Q: What surface of the target does this minibinder cover?

A: The target is a DUF2461 domain-containing protein from a Bacillota bacterium. The binder covers a helical patch rich in aromatic side chains, the edge of a nearby sheet and adjoining loops. All structures and verdicts on binding here are computed, and none is measured.

Q: Here is the target: MFTGITQQAMWLLAENRFHDSKTFYEEHKPQIQEGVLLPLRELVAELADTVLEIDPQIVVVPTLNGTISRVRRDNRYTRDKAMYRENMWVAFLRDKKAFECAPGFFIDFSLQGSTYGLGYRWAPPRLMQQLRRSIAEKPAAWTKAAKAAADVGFAVSGDRYARPKTAGLPPLLDELANRKSLGFEKFEPDPAFFGSHALVNVLQQAFRTLAPAYRRMMEVTEQELLSRGTEAE

And here is the starting binder, our first incumbent: MSREERRERARRKLEKLLEDPEFQEMIREVAEKLRAGASRSEVRAEVAFRMLKMRLYGTRDLEEVLVEYIIERYGSGEELRRVVR

Co-folded model of the target and the binder:
Amino acid sequence: MFTGITQQAMWLLAENRFHDSKTFYEEHKPQIQEGVLLPLRELVAELADTVLEIDPQIVVVPTLNGTISRVRRDNRYTRDKAMYRENMWVAFLRDKKAFECAPGFFIDFSLQGSTYGLGYRWAPPRLMQQLRRSIAEKPAAWTKAAKAAADVGFAVSGDRYARPKTAGLPPLLDELANRKSLGFEKFEPDPAFFGSHALVNVLQQAFRTLAPAYRRMMEVTEQELLSRGTEAE
Amino acid sequence: MSREERRERARRKLEKLLEDPEFQEMIREVAEKLRAGASRSEVRAEVAFRMLKMRLYGTRDLEEVLVEYIIERYGSGEELRRVVR
Repeated sequence: MFTGITQQAMWLLAENRFHDSKTFYEEHKPQIQEGVLLPLRELVAELADTVLEIDPQIVVVPTLNGTISRVRRDNRYTRDKAMYRENMWVAFLRDKKAFECAPGFFIDFSLQGSTYGLGYRWAPPRLMQQLRRSIAEKPAAWTKAAKAAADVGFAVSGDRYARPKTAGLPPLLDELANRKSLGFEKFEPDPAFFGSHALVNVLQQAFRTLAPAYRRMMEVTEQELLSRGTEAE
Repeated sequence: MSREERRERARRKLEKLLEDPEFQEMIREVAEKLRAGASRSEVRAEVAFRMLKMRLYGTRDLEEVLVEYIIERYGSGEELRRVVR
């Protein structure tokens, strides 16, 4: 049963990032596993029915680097060589091998704040081209999805192009179409946000509110994968 | 609230905190580490941890703009990515 992640547990994760040493990590690994990773497995379990209601193909198995972040960063190909993270995430997507560019529901949190909502993990230019086509073909459906998100305070995310890819769209749809990726996100600065069972209810309600946007975005993913001449793998 | 709106609010908050002696002390100490060769990643970790010691939580955007400020003002040309607006 998810009962929250304490500020003490997240403080330990922040210390682990500050020291950024294998010795410190190994010394405190049991406390990190018990105070952070175990509760995240419980959170995944409690959110499973909600996301499966939205899309029965979403993966809900509580696996590291699948639905739950690892504590150790993959820094092999980055300029930032930090070994450990101070933030953790939970994410719900269809199988990544079958659906490379699928949108996902997520929360990413630390003592510095929480961001949660819906977004593409990876949005290649071809996917965004398909998204712009979908908006042009189904403007009412996209308007309904975007308005539902905006009405409860989700902001549209994704870096914009310097030069717009489309013109003539209503402002709400223009906001979605002229980006390098797309997401709908809320930011909560208070660490009490993840400190109790109440987080489950907040995320359930958030994901249900974002379901129409998820369906539009997942449809775009499916269209892009079909255009490659393959089933979504 | 969009990320850009949050960052702008953080910049205004930073301007006020730059007059706070405790904040000034933190900046001086982090800047010394930057001058001694600390990477951007190490500077970010230092800022984050020191702010937690000051009991400042939920500070993601403030930390981002503060790190940019420190690197821009005290960093070498190699560490300076771009002018913060």

What if we swap the binder's Leu52 to Val and Gly58 to Ala?

A: That is expected to hurt badly. Leu52, in the third helix, rests against the target's Trp11 and Leu111, while Gly58, in the following loop, hydrogen-bonds backbone to backbone with Leu111. Valine may fall short, or alanine may strain the loop. The mutant has no reliable predicted placement, so its contacts are unknown.

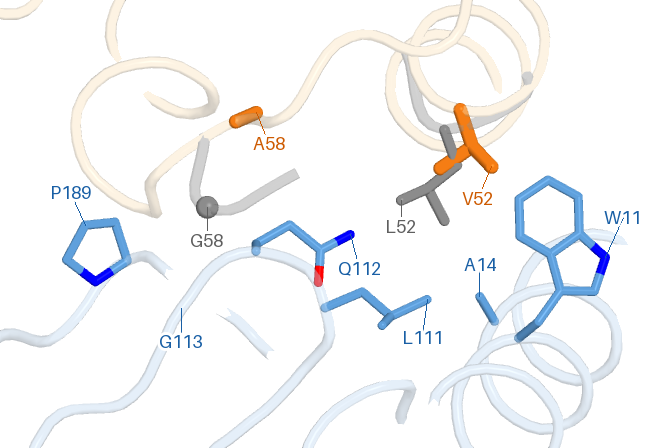
Leu52 to Val and Gly58 to Ala near the target's Trp11 and Leu111, with old side chains gray, new ones orange and target residues blue. Throughout, dashed lines are the polar contacts of just the one model drawn; the text goes by what most predictions agree on, which may be fewer bonds.

Q: How about Ala45 to Leu, Glu46 to Val and Leu52 to Arg?

A: These should hurt greatly, and the predicted complex becomes uncertain. Ala45 and Glu46 only graze the target around Phe18, so the likelier problem is arginine bringing charge into Leu52's greasy contact.

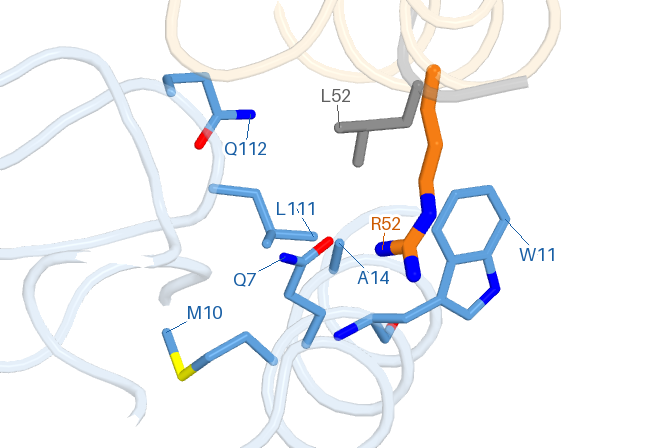
Leu52 to Arg beside the target's Trp11 and Leu111.

Q: And Glu46 to Gly, Leu52 to Tyr and Arg60 to Thr?

A: Expect this mutant to hurt severely. Arg60, in the fourth helix, lies against the target's Gln112 and Phe187 and hydrogen-bonds to Thr115 and the backbones of Gln112 and Gly113. Threonine lacks that reach, tyrosine may crowd position 52, and glycine can loosen a helix.

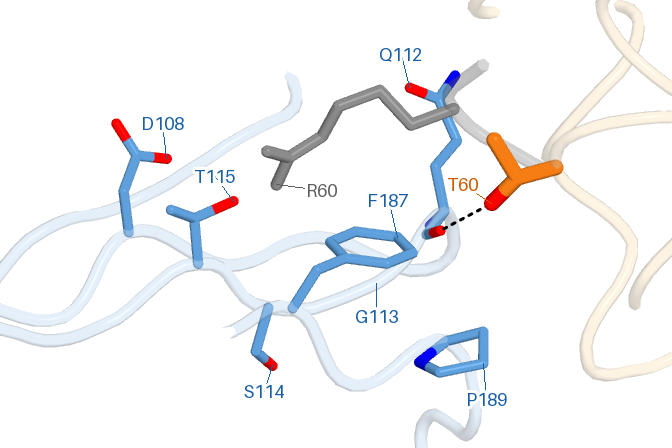
Arg60 to Thr near the target's Gln112, Thr115 and Phe187.

Q: What about Glu4 to Phe, Ala45 to Ser and Asp61 to Tyr?

A: This is expected to help, and all three swaps enter the new incumbent. Asp61 hardly reached the target's Phe187, whereas Tyr61 packs against it, and the binder's Tyr57 gains contact with the target's Trp11. Phe4 makes no lasting contact, and Ser45 brushes the target's Arg17 and Phe18 as alanine did. Aromatic packing is a plausible explanation, though no swap is isolated.

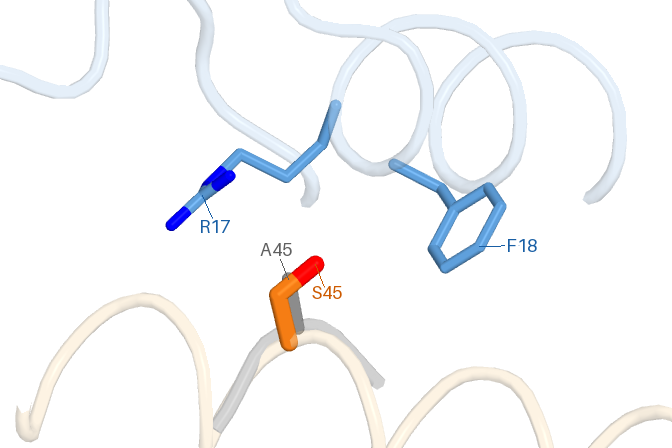
Ala45 to Ser beside the target's Arg17 and Phe18.

Q: From there, Phe49 to Leu and Tyr61 to Glu?

A: The pair is predicted to hurt heavily, leaving no trustworthy pose. Phe49, in the third helix, sits against the target's Trp11, Glu15 and Phe18, and Tyr61 against Phe187. Both swaps remove a ring from an aromatic neighbour, probably sacrificing packing.

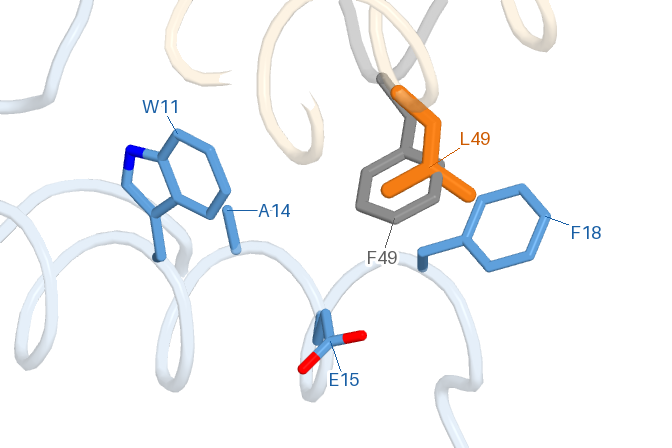
Phe49 to Leu near the target's Trp11, Glu15 and Phe18.

Q: Ser41 to Asp with Gly58 to Ser?

A: They are expected to hurt a great deal. Ser41, in the third helix, hydrogen-bonds to the target's Arg17 and Asp80, and the latter could repel an aspartate. Serine at 58 may disturb the backbone bond to the target's Leu111.

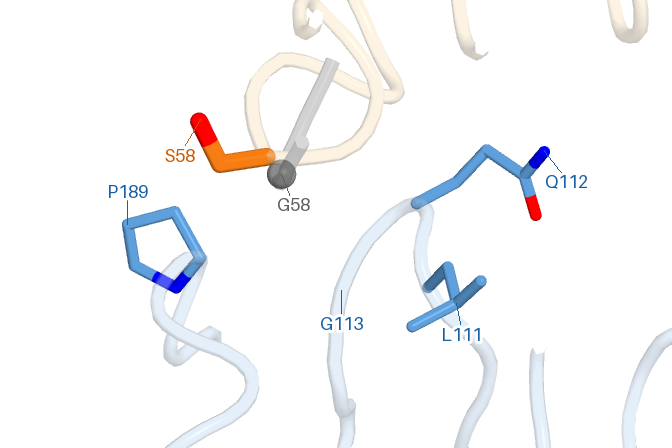
Gly58 to Ser by the target's Leu111 and Gln112.

Q: How do Leu52 to Ile and Gly58 to Tyr fare?

A: They too should hurt sharply. Isoleucine stays hydrophobic but branches closer to the backbone, so it may fit the target's Trp11 and Leu111 poorly. Tyrosine adds bulk where the loop meets the target.

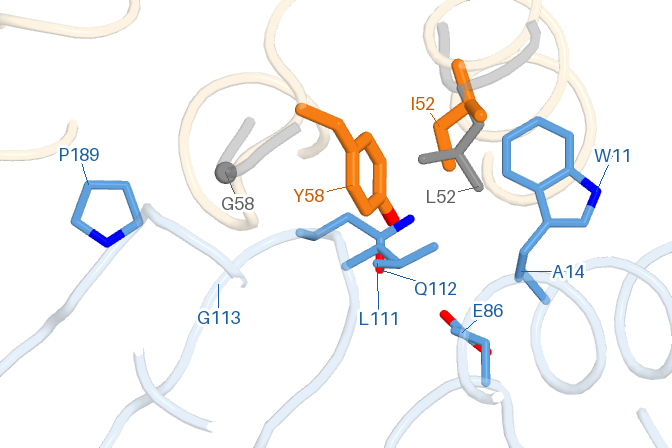
Leu52 to Ile and Gly58 to Tyr near the target's Trp11 and Leu111.

Q: And Arg6 to Tyr with Ser41 to Phe?

A: These are expected to help, and the mutant becomes the incumbent. Tyr6, in the first helix, keeps arginine's packing on the target's Phe187 and adds a hydrogen bond to its backbone. Phe41 trades serine's hydrogen bonds for packing against the target's Arg79 and Asp80. Either swap could supply the gain, which comes even though the binder's Tyr57 leaves the target's Trp11 and the binder's Arg40 approaches the like-charged Arg79.

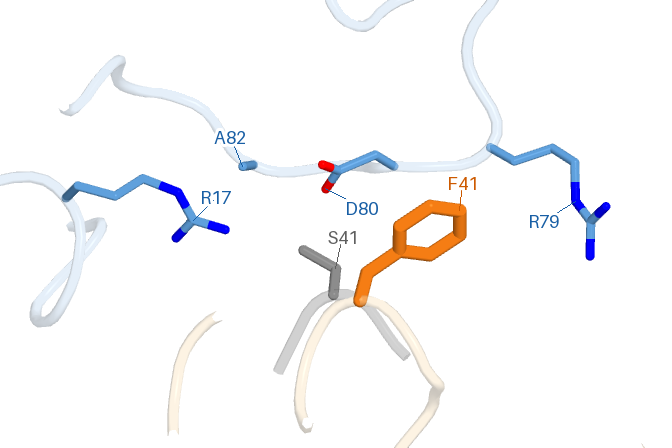
Ser41 to Phe near the target's Arg17, Arg79 and Asp80.

Q: What of Arg40 to Gln and Arg44 to Lys?

A: The prediction is that they hurt badly, with no dependable pose. Glutamine should ease repulsion from the target's Arg79, and Arg44 has no stable target contact in the incumbent, so the contacts don't explain this.

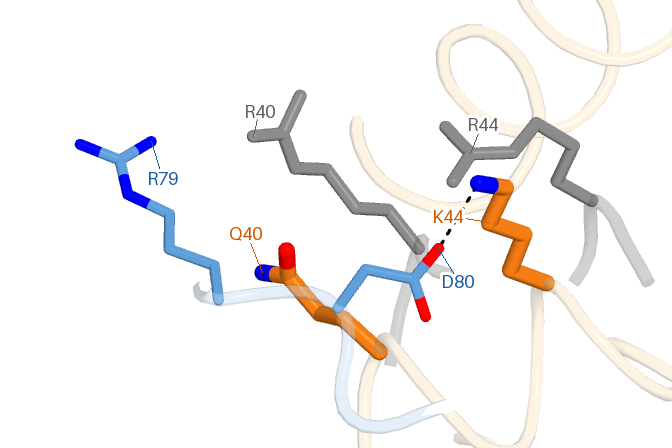
Arg40 to Gln and Arg44 to Lys by the target's Arg79 and Asp80.

Q: Phe41 to Asp, Phe49 to Leu and Arg60 to Asp?

A: This trio is expected to hurt severely. It removes the rings lying against the target's Arg79 and Phe18. It also puts a short acid at 60, where a long, basic hydrogen-bond donor reached the target's Gly113 and Thr115. Any of these could be responsible.

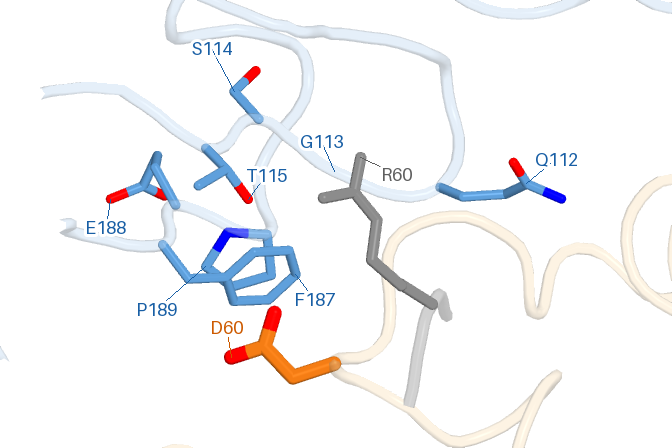
Arg60 to Asp near the target's Gly113, Thr115 and Phe187.

Q: Suppose we swap Phe41 to Ser and Gly58 to Tyr?

A: That should hurt greatly. Serine gives up packing on the target's Arg79 and Asp80, but earlier incumbents docked with it. Suspicion therefore falls more on tyrosine disrupting the loop beside the target's Leu111.

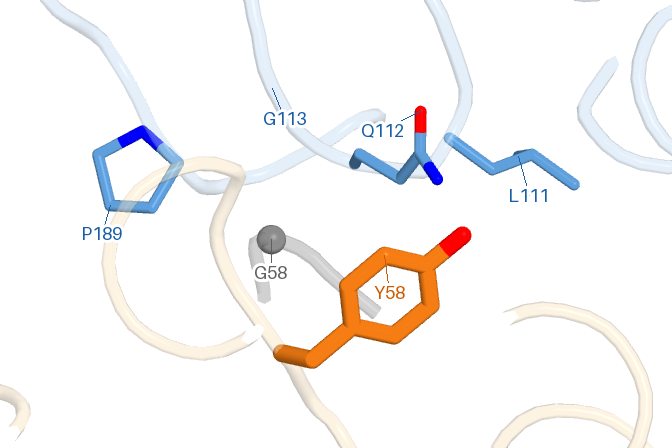
Gly58 to Tyr by the target's Leu111 and Gln112.

Q: Tyr6 to Leu and Phe49 to Met?

A: Both together are predicted to hurt heavily. Leucine has no hydroxyl to offer the backbone of the target's Phe187, and flexible methionine may be a poor substitute for a flat ring against Glu15 and Phe18.

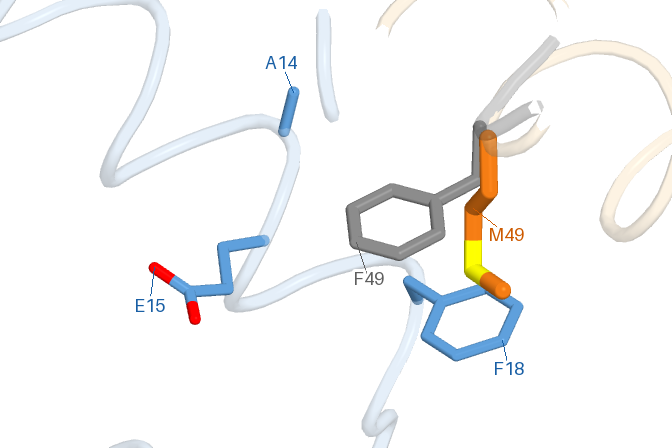
Phe49 to Met beside the target's Glu15 and Phe18.

Q: How about Tyr57 to Trp, Thr59 to Arg and Glu63 to Ser?

A: Expect them to hurt a lot. The binder's loop nestles Tyr57 against the target's Leu111 and Pro191, and bonds Thr59's backbone to that of Gln112, which the binder's Glu63 also leans on. Larger loop residues may not fit, and serine may be too short.

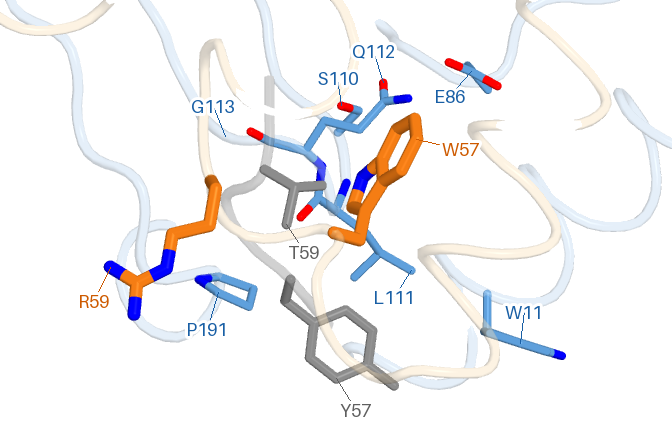
Tyr57 to Trp and Thr59 to Arg near the target's Leu111, Gln112 and Pro191.

Q: And Phe49 to Glu with Tyr57 to Leu?

A: This mutant is expected to hurt sharply. Glutamate replaces a ring with negative charge next to the target's Glu15, and leucine may not match tyrosine's shape against Leu111 and Pro191.

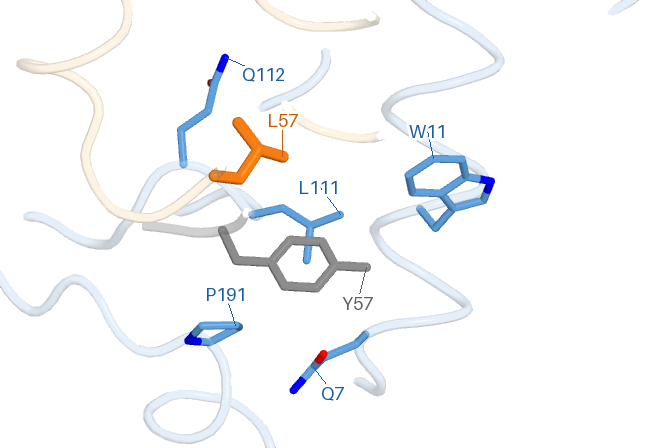
Tyr57 to Leu by the target's Leu111 and Pro191.

Q: Ser45 to Val, Gly58 to His and Tyr61 to Phe?

A: They should hurt badly. Ser45 only skims the target, and phenylalanine preserves the ring facing the target's Phe187. Histidine is the natural suspect, since glycine allows close approaches and backbone angles that other residues resist.

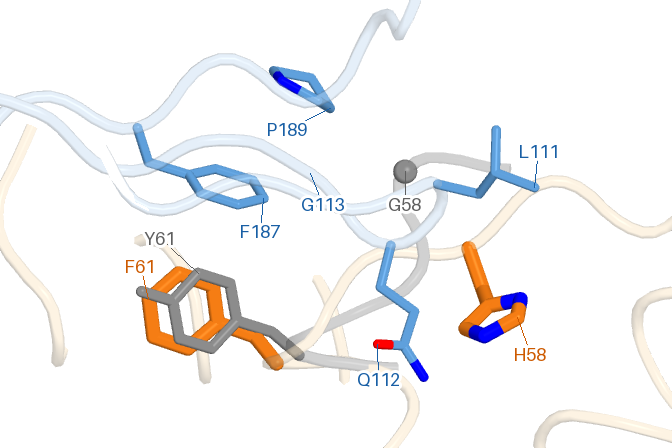
Gly58 to His and Tyr61 to Phe near the target's Leu111 and Phe187.

Q: What about Arg44 to Thr and Glu63 to Asp?

A: These are predicted to hurt greatly. Aspartate may fall short of the target's Gln112, and both newcomers suit helices less well, but the contacts alone hardly explain so large a loss.

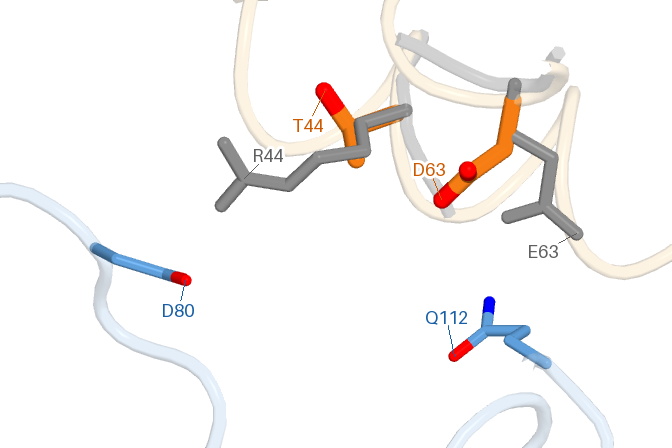
Arg44 to Thr and Glu63 to Asp near the target's Asp80 and Gln112.

Q: And Phe49 to Val, Arg60 to Tyr and Glu63 to Gln?

A: The combination is expected to hurt severely. Valine offers the target's Phe18 less surface, and tyrosine is unlikely to reproduce arginine's bonds to Gly113 and Thr115. Glutamine keeps glutamate's length beside the target's Gln112 but drops its charge.

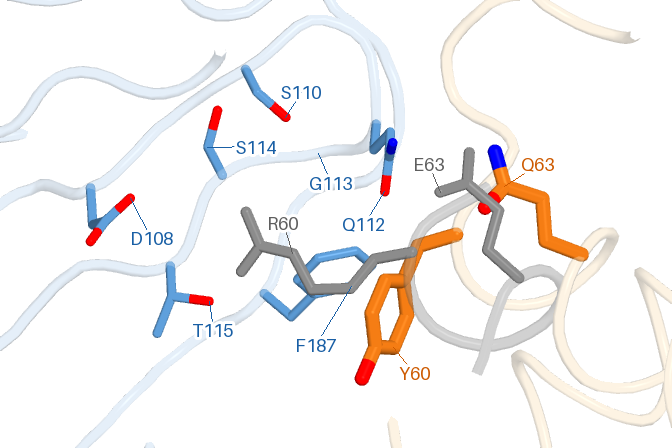
Arg60 to Tyr and Glu63 to Gln near the target's Gln112, Thr115 and Phe187.

Q: Which design comes out best?

A: The incumbent carrying Phe4, Tyr6, Phe41, Ser45 and Tyr61. It has a confidently modelled interface and is expected to bind far better than the start.

Its sequence is: MSRFEYRERARRKLEKLLEDPEFQEMIREVAEKLRAGASRFEVRSEVAFRMLKMRLYGTRYLEEVLVEYIIERYGSGEELRRVVR

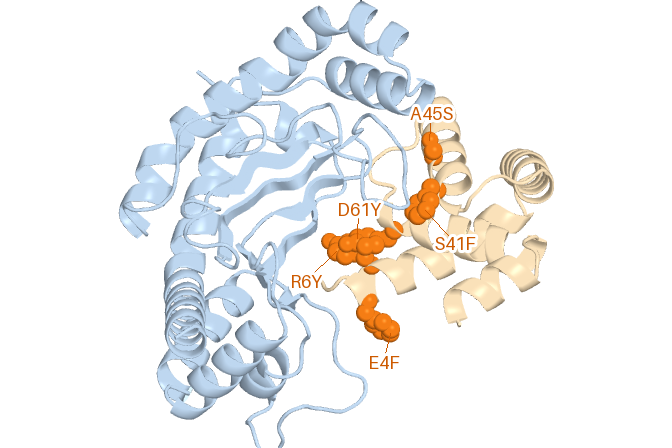
The final complex, with the target pale blue, the binder pale orange and side chains changed from the start as orange spheres.

Q: So what does this target want from a binder?

A: The predictions favor aromatic packing around a closely fitted loop. They favor tyrosines at binder positions 6 and 61 against the target's Phe187, Phe41 against Arg79 and Asp80, Phe49 against Glu15 and Phe18, and Leu52 against Trp11 and Leu111. In the loop, they favor keeping Tyr57, Gly58 and Thr59 along the target's Leu111 and Gln112, followed by long side chains: Arg60 for hydrogen bonding and Glu63 for packing.

They disfavor any side chain at 58, loss of the ring at 49, reshaping 52, 57 or 60, and acids beside the target's Glu15 or Asp80. Even the binder's Arg40 and Arg44 seem safer left alone. Every mutant combines swaps, so each preference for a single position remains an inference.